Substitutions in a minibinder against an AsnC-type HTH protein

Target, an HTH asnC-type domain-containing protein from Rhodospirillaceae: MTQRTSLDDTDRRLLGLLDQNAREPTASLARKIGLSRSATQERIARLERDGVIAGYTLRWGTGEAPEGLLAHVFLSLDARAGTSLPQALRTRAEVKRCHTVSGEFDMMLLVAVAGPKALDRLLDDIGRSPGVRRTQSAVVLDMKFERG

Starting binder, 75 residues: MFEEILREQQPQLEGADVRLSGAPTPALWLFELRFPDSGRTLQIIAENTEDERRKAVRALERFVAYYRAKAEANR

Modelled complex:
Amino acid sequence: MTQRTSLDDTDRRLLGLLDQNAREPTASLARKIGLSRSATQERIARLERDGVIAGYTLRWGTGEAPEGLLAHVFLSLDARAGTSLPQALRTRAEVKRCHTVSGEFDMMLLVAVAGPKALDRLLDDIGRSPGVRRTQSAVVLDMKFERG
Amino acid sequence: MFEEILREQQPQLEGADVRLSGAPTPALWLFELRFPDSGRTLQIIAENTEDERRKAVRALERFVAYYRAKAEANR
């Protein structure tokens, strides 16, 4: 993570508004934060240049994933796993989240794939990674809701 | 209930070892799908509602169909 500048209170307010509605018109944003339209546009551009805003995406309606299958993948790791596994997983677009966790497992992923074949291939690749002792997958049947 | 559903689905589940695993709460049921030929184990966790049961059956069918076809291709 690269920190290029400190965020001031106006930046935080602007980011909060964009987090609620990334398509909010600049004129509306400007009124809400007490700046001119042009000053607001410049701040947004700076936040994008500095990587504070890494990008924009869309949220699918009805809670469906864009792929046909969501699954949680739990990993048991031994000491050989180190930090190389998260780095390798970062390059895989189907891996949406990667967390270390407490409890029975050491790491939890959220994956989005086209179907069982794609999941099987992903699990094979992960299982071959150094230090991965076991994988256990829980298929998502229904997304009750999603925030953020 | 789920045991009866599994019994009714047995022809579709050939080649898989599907078990009601763990001690589900009254609100949640856990299925463990084991596919011996591939060595893969997956879980499906479903609420004890009719809608969730239907979704769980559809997921079972998708994975069983895939792993059955994979086992046939590997022989």
């Amino acid at each position: 993570m690269t920190q290029r500048t400190s965020l001031d209170d106006t930046d935080r307010r602007l980011l909060g508004l964009l987090d609620q509605n990334a398509r909010e018109p600049t004129a509306s944003l400007a009124r809400k934060i007490g700046l001119s339209r042009s000053a607001t546009q410049e701040r947004i551009a700076r936040l994008e240049r500095d990587g504070v805003i890494a990008g924009y995406t869309l949220r699918w309606g009805t809670g469906e994933a864009p792929e046909g299958l969501l699954a949680h993948v739990f990993l048991s790791l031994d000491a050989r796993a180190g930090t190389s596994l998260p780095q390798a997983l970062r390059t895989r677009a189907e891996v949406k989240r990667c967390h270390t966790v407490s409890g029975e497992f050491d790491m939890m992923l959220l994956v989005a794939v086209a179907g069982p074949k794609a999941l099987d291939r992903l699990l094979d690749d992960i299982g071959r990674s150094p230090g991965v002792r076991r994988t256990q997958s829980a298929v998502v049947l229904d997304m009750k809701f999603e925030r953020g | 209930m789920f045991e009866e559903i599994l019994r009714e689905q047995q022809p579709q589940l050939e080649g898989a070892d599907v078990r009601l695993s763990g001690a589900p709460t009254p609100a949640l049921w856990l299925f463990e799908l084991r596919f011996p030929d591939s060595g893969r184990t997956l879980q499906i966790i479903a609420e004890n509602t009719e809608d969730e049961r239907r979704k769980a059956v559809r997921a079972l069918e998708r994975f069983v169909a895939y792993y059955r076809a994979k086992a046939e291709a590997n022989r």

The site comprised an exposed target strand around Q136–V139, the following loop (L141, D142, K144) and a helix bearing P116, L119, L123 and the acidic D120 and D124. The binder's third strand paired with the target strand, while its second helix lay against the target helix and loop. All structures and binding outcomes here are computed predictions, with no affinity measurements behind them. Each round altered the template, meaning the best binder so far.

Round 1. I45M and A59I replaced strand and helix residues that only grazed target L141. Predicted affinity was essentially unchanged, and the template was retained. I59 and the neighbouring A56 now rested against L141, while M45 stayed peripheral. The added hydrophobic contact brought no evident net benefit.

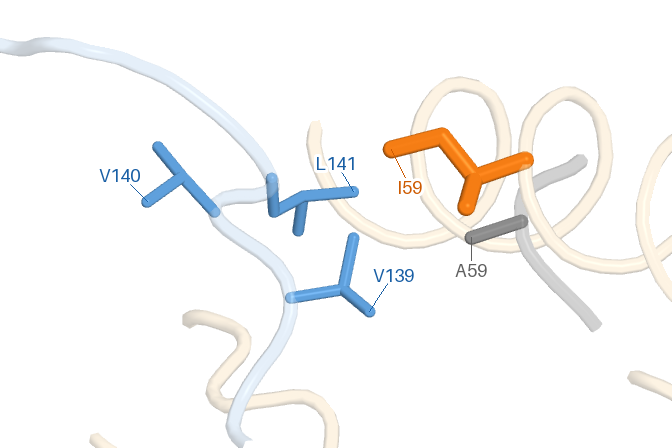
A59I beside target V139, V140 and L141, with the old side chain gray, the new one orange and target residues blue. Dashes in these pictures mark polar contacts in a single prediction; the discussion ignores those that don't recur across predictions.

Round 2. A56E changed a helix residue at the fringe of target L141, and Y66W replaced a tyrosine that lay against target P116 and K117 and hydrogen-bonded to D120. The variant was expected to be a much weaker binder and was discarded. It could not be placed reliably on the target. A carboxylate near a leucine and a bulkier ring lacking the hydroxyl were both plausible causes.

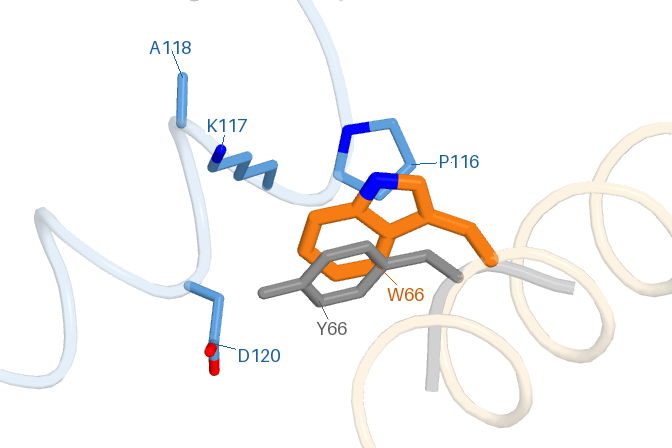
Y66W, overlaid on the template's pose, with target P116, K117 and D120.

Round 3. E52H and R62Y were both in the second helix. E52 had paired with target K144 while sitting near the like-charged D142; R62 had touched target P116 and hydrogen-bonded to the G68 backbone. The pair was predicted to diminish binding and was dropped. H52 hydrogen-bonded to D142 and Y62 contacted G115 and P116, but these gains may not have repaid the lost salt bridge and backbone bond.

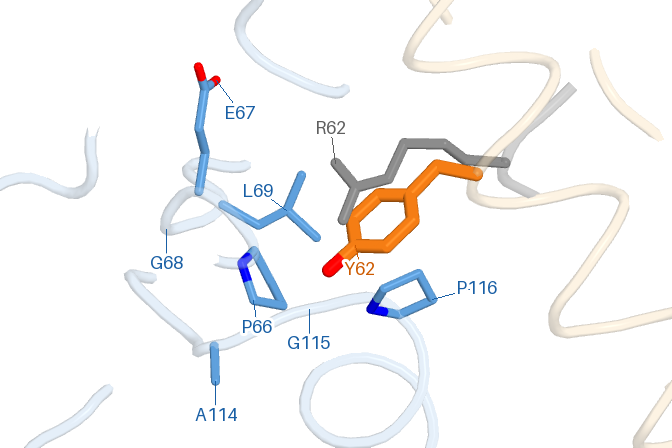
R62Y near target G68, L69, G115 and P116.

Round 4. A56Q enlarged the alanine bordering target L141, and R62I removed the arginine reaching target G68 and P116. Predicted affinity fell sharply, so the template stood. No dependable binding mode emerged. Isoleucine lacks arginine's reach and polar tip, which may have mattered, although Q56 could also have contributed.

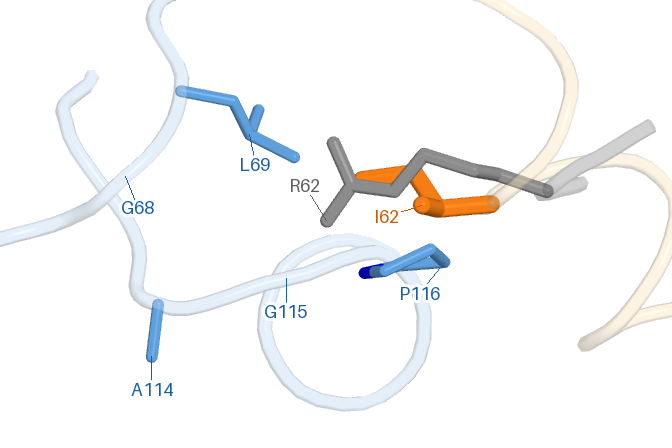
R62I with target G68, A114 and P116.

Round 5. L42F and Q43L altered the pairing strand. L42 had only skimmed target L119, L123 and S137; Q43 had contacted target Q136 and A138, with a hydrogen bond to the former. This variant was expected to be a stronger binder and became the template. F42 settled against L119, L123, S137 and V139. L43 gave up the side-chain hydrogen bond but kept its packing and backbone bonds to target S137 and V139. Greater nonpolar burial probably helped, though neither substitution was tested alone.

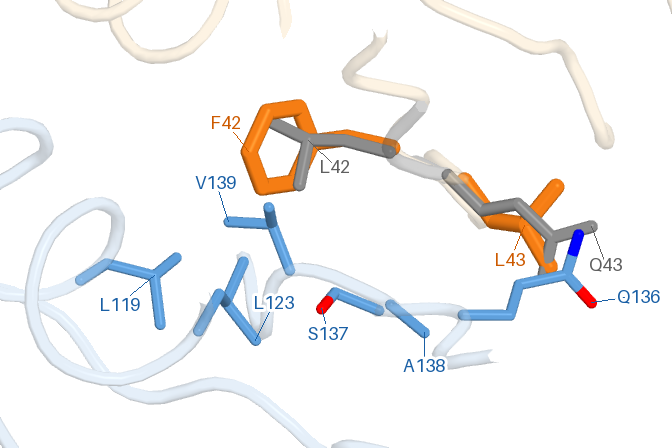
L42F and Q43L with target L119, L123 and Q136–V139.

Round 6. A46D put a charge on the strand at the margin of target L141, while Y66H shortened the ring facing target P116, K117 and D120. The substitutions were predicted to diminish binding severely and were not kept. The model gave no trustworthy complex. Aspartate suits both strands and hydrophobic surroundings poorly, but the histidine might have shared responsibility.

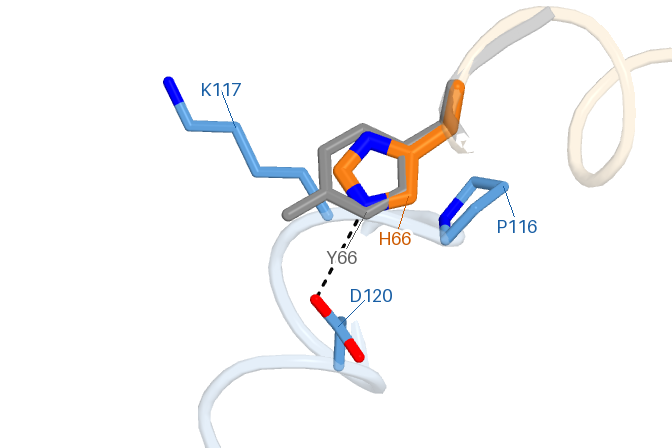
Y66H beside target P116, K117 and D120.

Round 7. R40G removed a strand arginine that bridged target D120 and D124 and leaned on L123; L43V trimmed the leucine over target Q136 and A138. Predicted affinity was lower, leaving the template in place. G40 made neither salt bridge, and V43 lost Q136. Binder T41 gained backbone bonds to target T135 and S137, apparently too little to compensate.

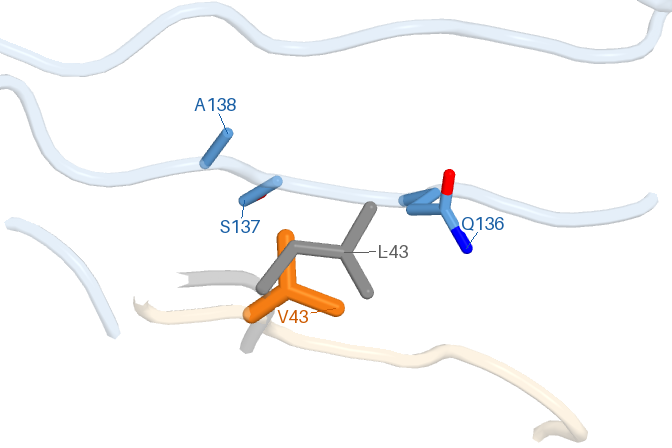
L43V over target Q136, S137 and A138.

Round 8. L43R replaced the same leucine, and E47Q neutralized a strand residue paired with target K144. A weaker binder was expected, and neither substitution was carried forward. R43 preserved the backbone pairing but lost A138, while Q47 held K144 through a hydrogen bond only. Reduced nonpolar contact or the missing ion pair could explain the decline.

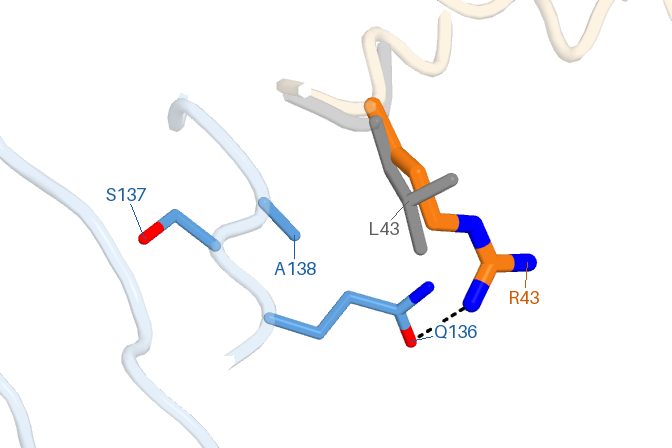
L43R over target Q136, S137 and A138.

Round 9. R40V and R62V exchanged the arginine bridging target D120 and D124 and the one then bonded to the target backbone at G68 and A114. Predicted affinity was far lower, and the variant was rejected. V40 scarcely reached target L123 and T135, and V62 retained only P116. The likely cost was the loss of long, charged side chains able to reach polar partners.

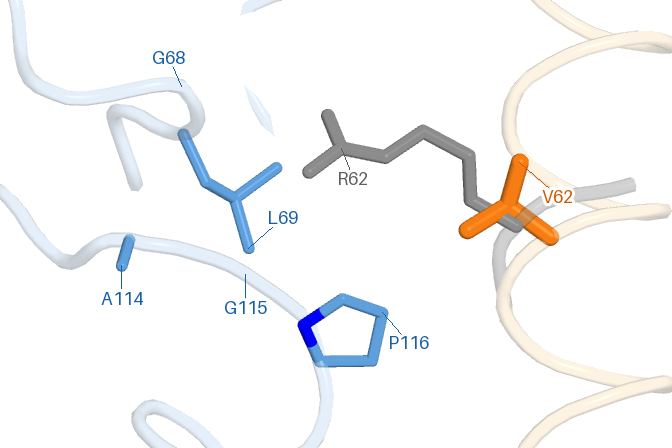
R62V with target G68, A114 and P116.

Round 10. Y66H and Y67H replaced adjacent helix tyrosines, both hydrogen-bonded to target D120. The change was predicted to diminish binding and was set aside. H66 reproduced the tyrosine's contacts, whereas H67 had almost no hold on D120, suggesting that position 67 needed the longer side chain. Because H66 was compatible with a bound pose here, A46D became the likelier cause of the larger decline in round 6.

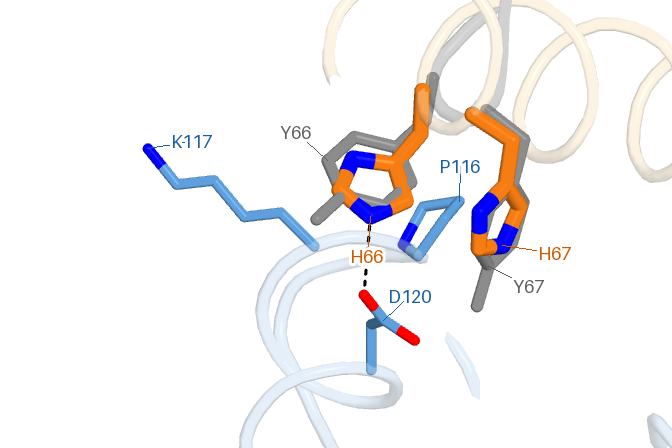
Y66H and Y67H with target P116, K117 and D120.

Round 11. E32T changed a second-strand residue with no persistent target contact, and A46V enlarged the alanine near target L141. Predicted affinity dropped, and the template remained. Neither new residue gained a contact, but binder L43 lost its backbone bond to target V139 and binder I44 lost L141. This pointed to an indirect disturbance of the strand pairing.

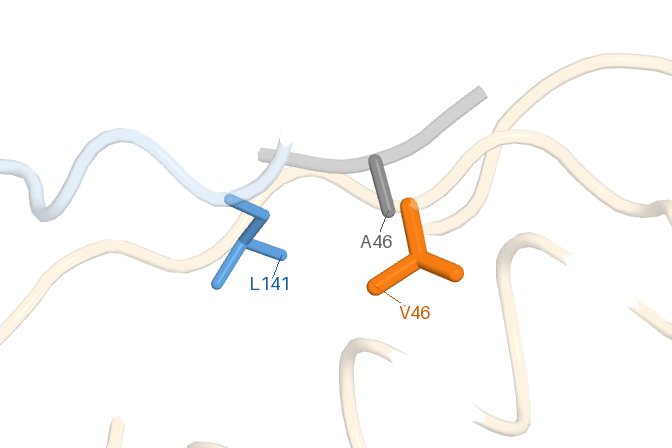
A46V beside target L141.

Round 12. S38K altered a loop residue that made no lasting target contact, and T41I a strand residue that brushed target S137. Together they were predicted to boost binding, and the variant became the template. K38 formed a salt bridge with target D124. I41 lay against target Q136 and made backbone bonds to T135 and S137, while binder G39 also paired with T135. Charge complementarity and a longer shared sheet probably outweighed some lost packing at binder positions 42 and 43.

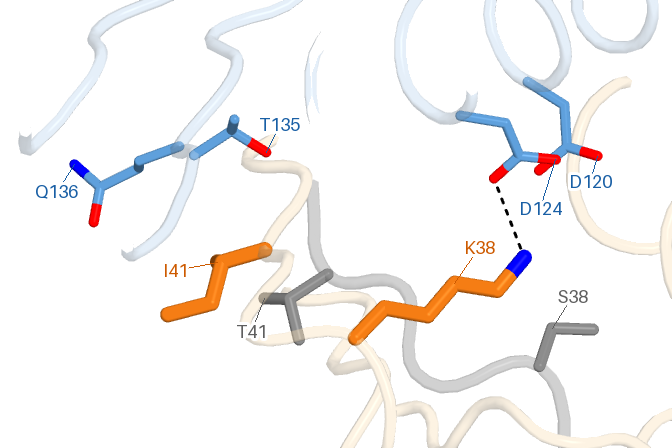
S38K and T41I with target D120, D124, T135 and Q136.

Round 13. G39N added a side chain to the glycine paired with target T135, and F42L restored leucine where phenylalanine touched target L119, L123 and S137. Predicted affinity was higher, and both substitutions were adopted. N39 kept the backbone bond and added contact with target R134, while L42 engaged only V139. The R134 contact may have helped; the aromatic ring introduced in round 5 was evidently dispensable in this background.

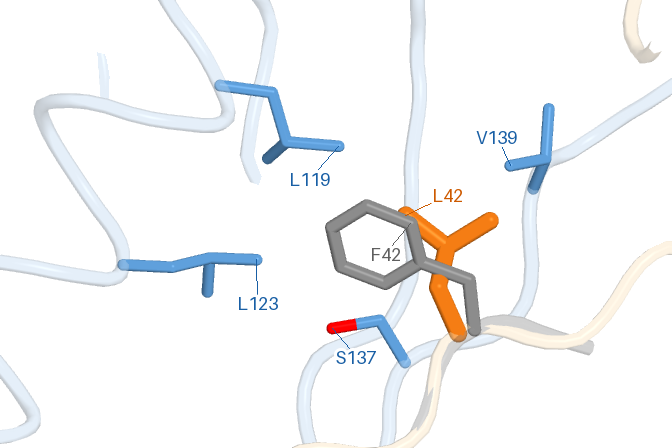
F42L with target L119, L123, S137 and V139.

Round 14. A27E and A65D introduced acids at loop and helix positions that did not engage the target. Predicted binding stayed about level, so the template was unchanged. Both new residues remained out of contact, which probably explained the tolerance.

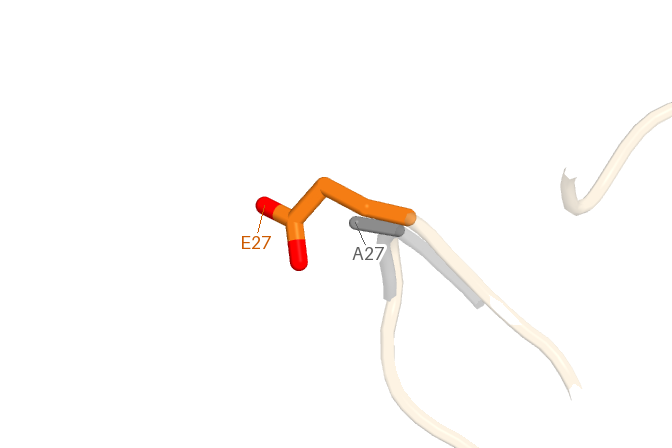
A27E, with no target residue close enough to be drawn.

Round 15. F35E replaced a second-strand residue clear of the target, and K55L a helix lysine that touched target L141 and formed a salt bridge with D142. The variant was expected to bind about as well as the template, which was kept. L55 preserved the packing without the salt bridge, E35 sat near the like-charged target D120, and binder Y67 lost its hold on D120. The contacts did not explain why these changes cost so little.

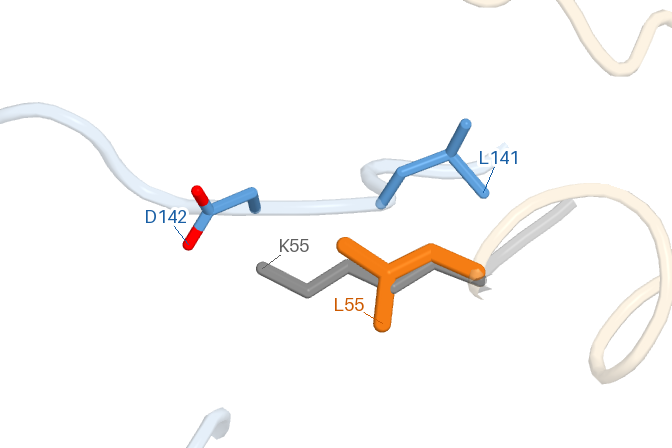
K55L with target L141 and D142.

Round 16. A56G and A59Q changed two helix alanines bordering target L141. Predicted affinity hardly moved, and neither was adopted. Q59 reached target V139 and L141, G56 stayed marginal, and binder K55 lost L141. As in round 1, a larger residue at position 59 added contact without a net gain.

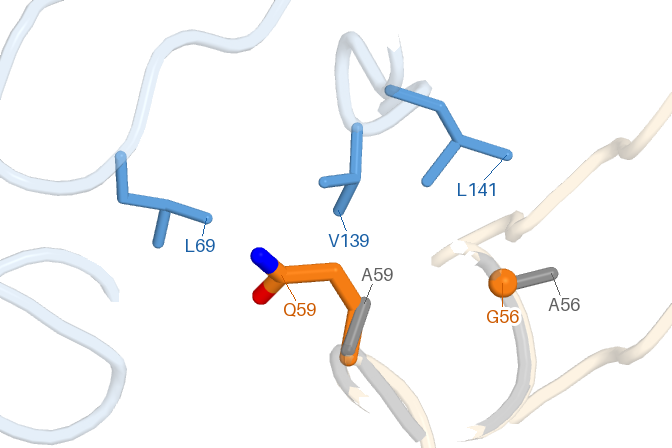
A56G and A59Q near target L69, V139 and L141.

The best design came from round 13 and carried S38K, G39N, T41I and Q43L. It had a confidently modelled interface and was expected to be a much stronger binder than the starting design.

Final binder: MFEEILREQQPQLEGADVRLSGAPTPALWLFELRFPDKNRILLIIAENTEDERRKAVRALERFVAYYRAKAEANR

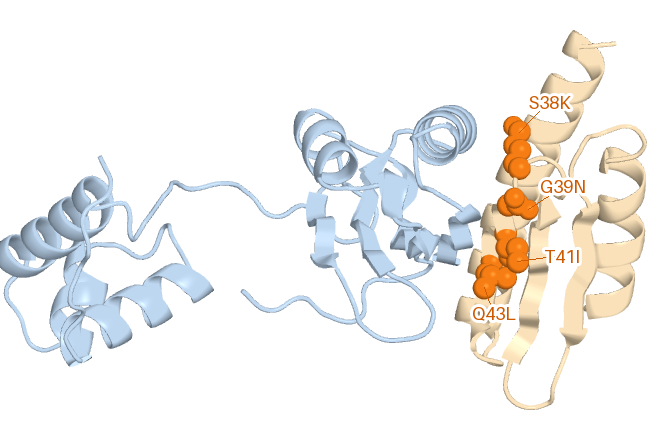
The final complex, with the target pale blue, the binder pale orange and side chains differing from the start as orange spheres.

The predictions favored a binder strand paired with target T135, S137 and V139, with N39 against target R134 and nonpolar side chains at binder positions 41–44. Target D120 and D124 were best met by long basic residues (binder K38, R40 and K70) and by the hydrogen bonds of binder Y66 and Y67 to D120. Binder F63 covered the hydrophobic patch of target L69, P116, L119 and V139, though it was never varied, and binder E52 supplied an acidic partner for target K144.

Since substitutions came in pairs, individual assignments remain inferences. The predictions argued against replacing binder R40 or R62, exchanging the two tyrosines, enlarging A46 or A56, and placing valine or arginine at position 43. Extra bulk at position 59 and acids at the non-contacting positions 27 and 65 offered no predicted advantage.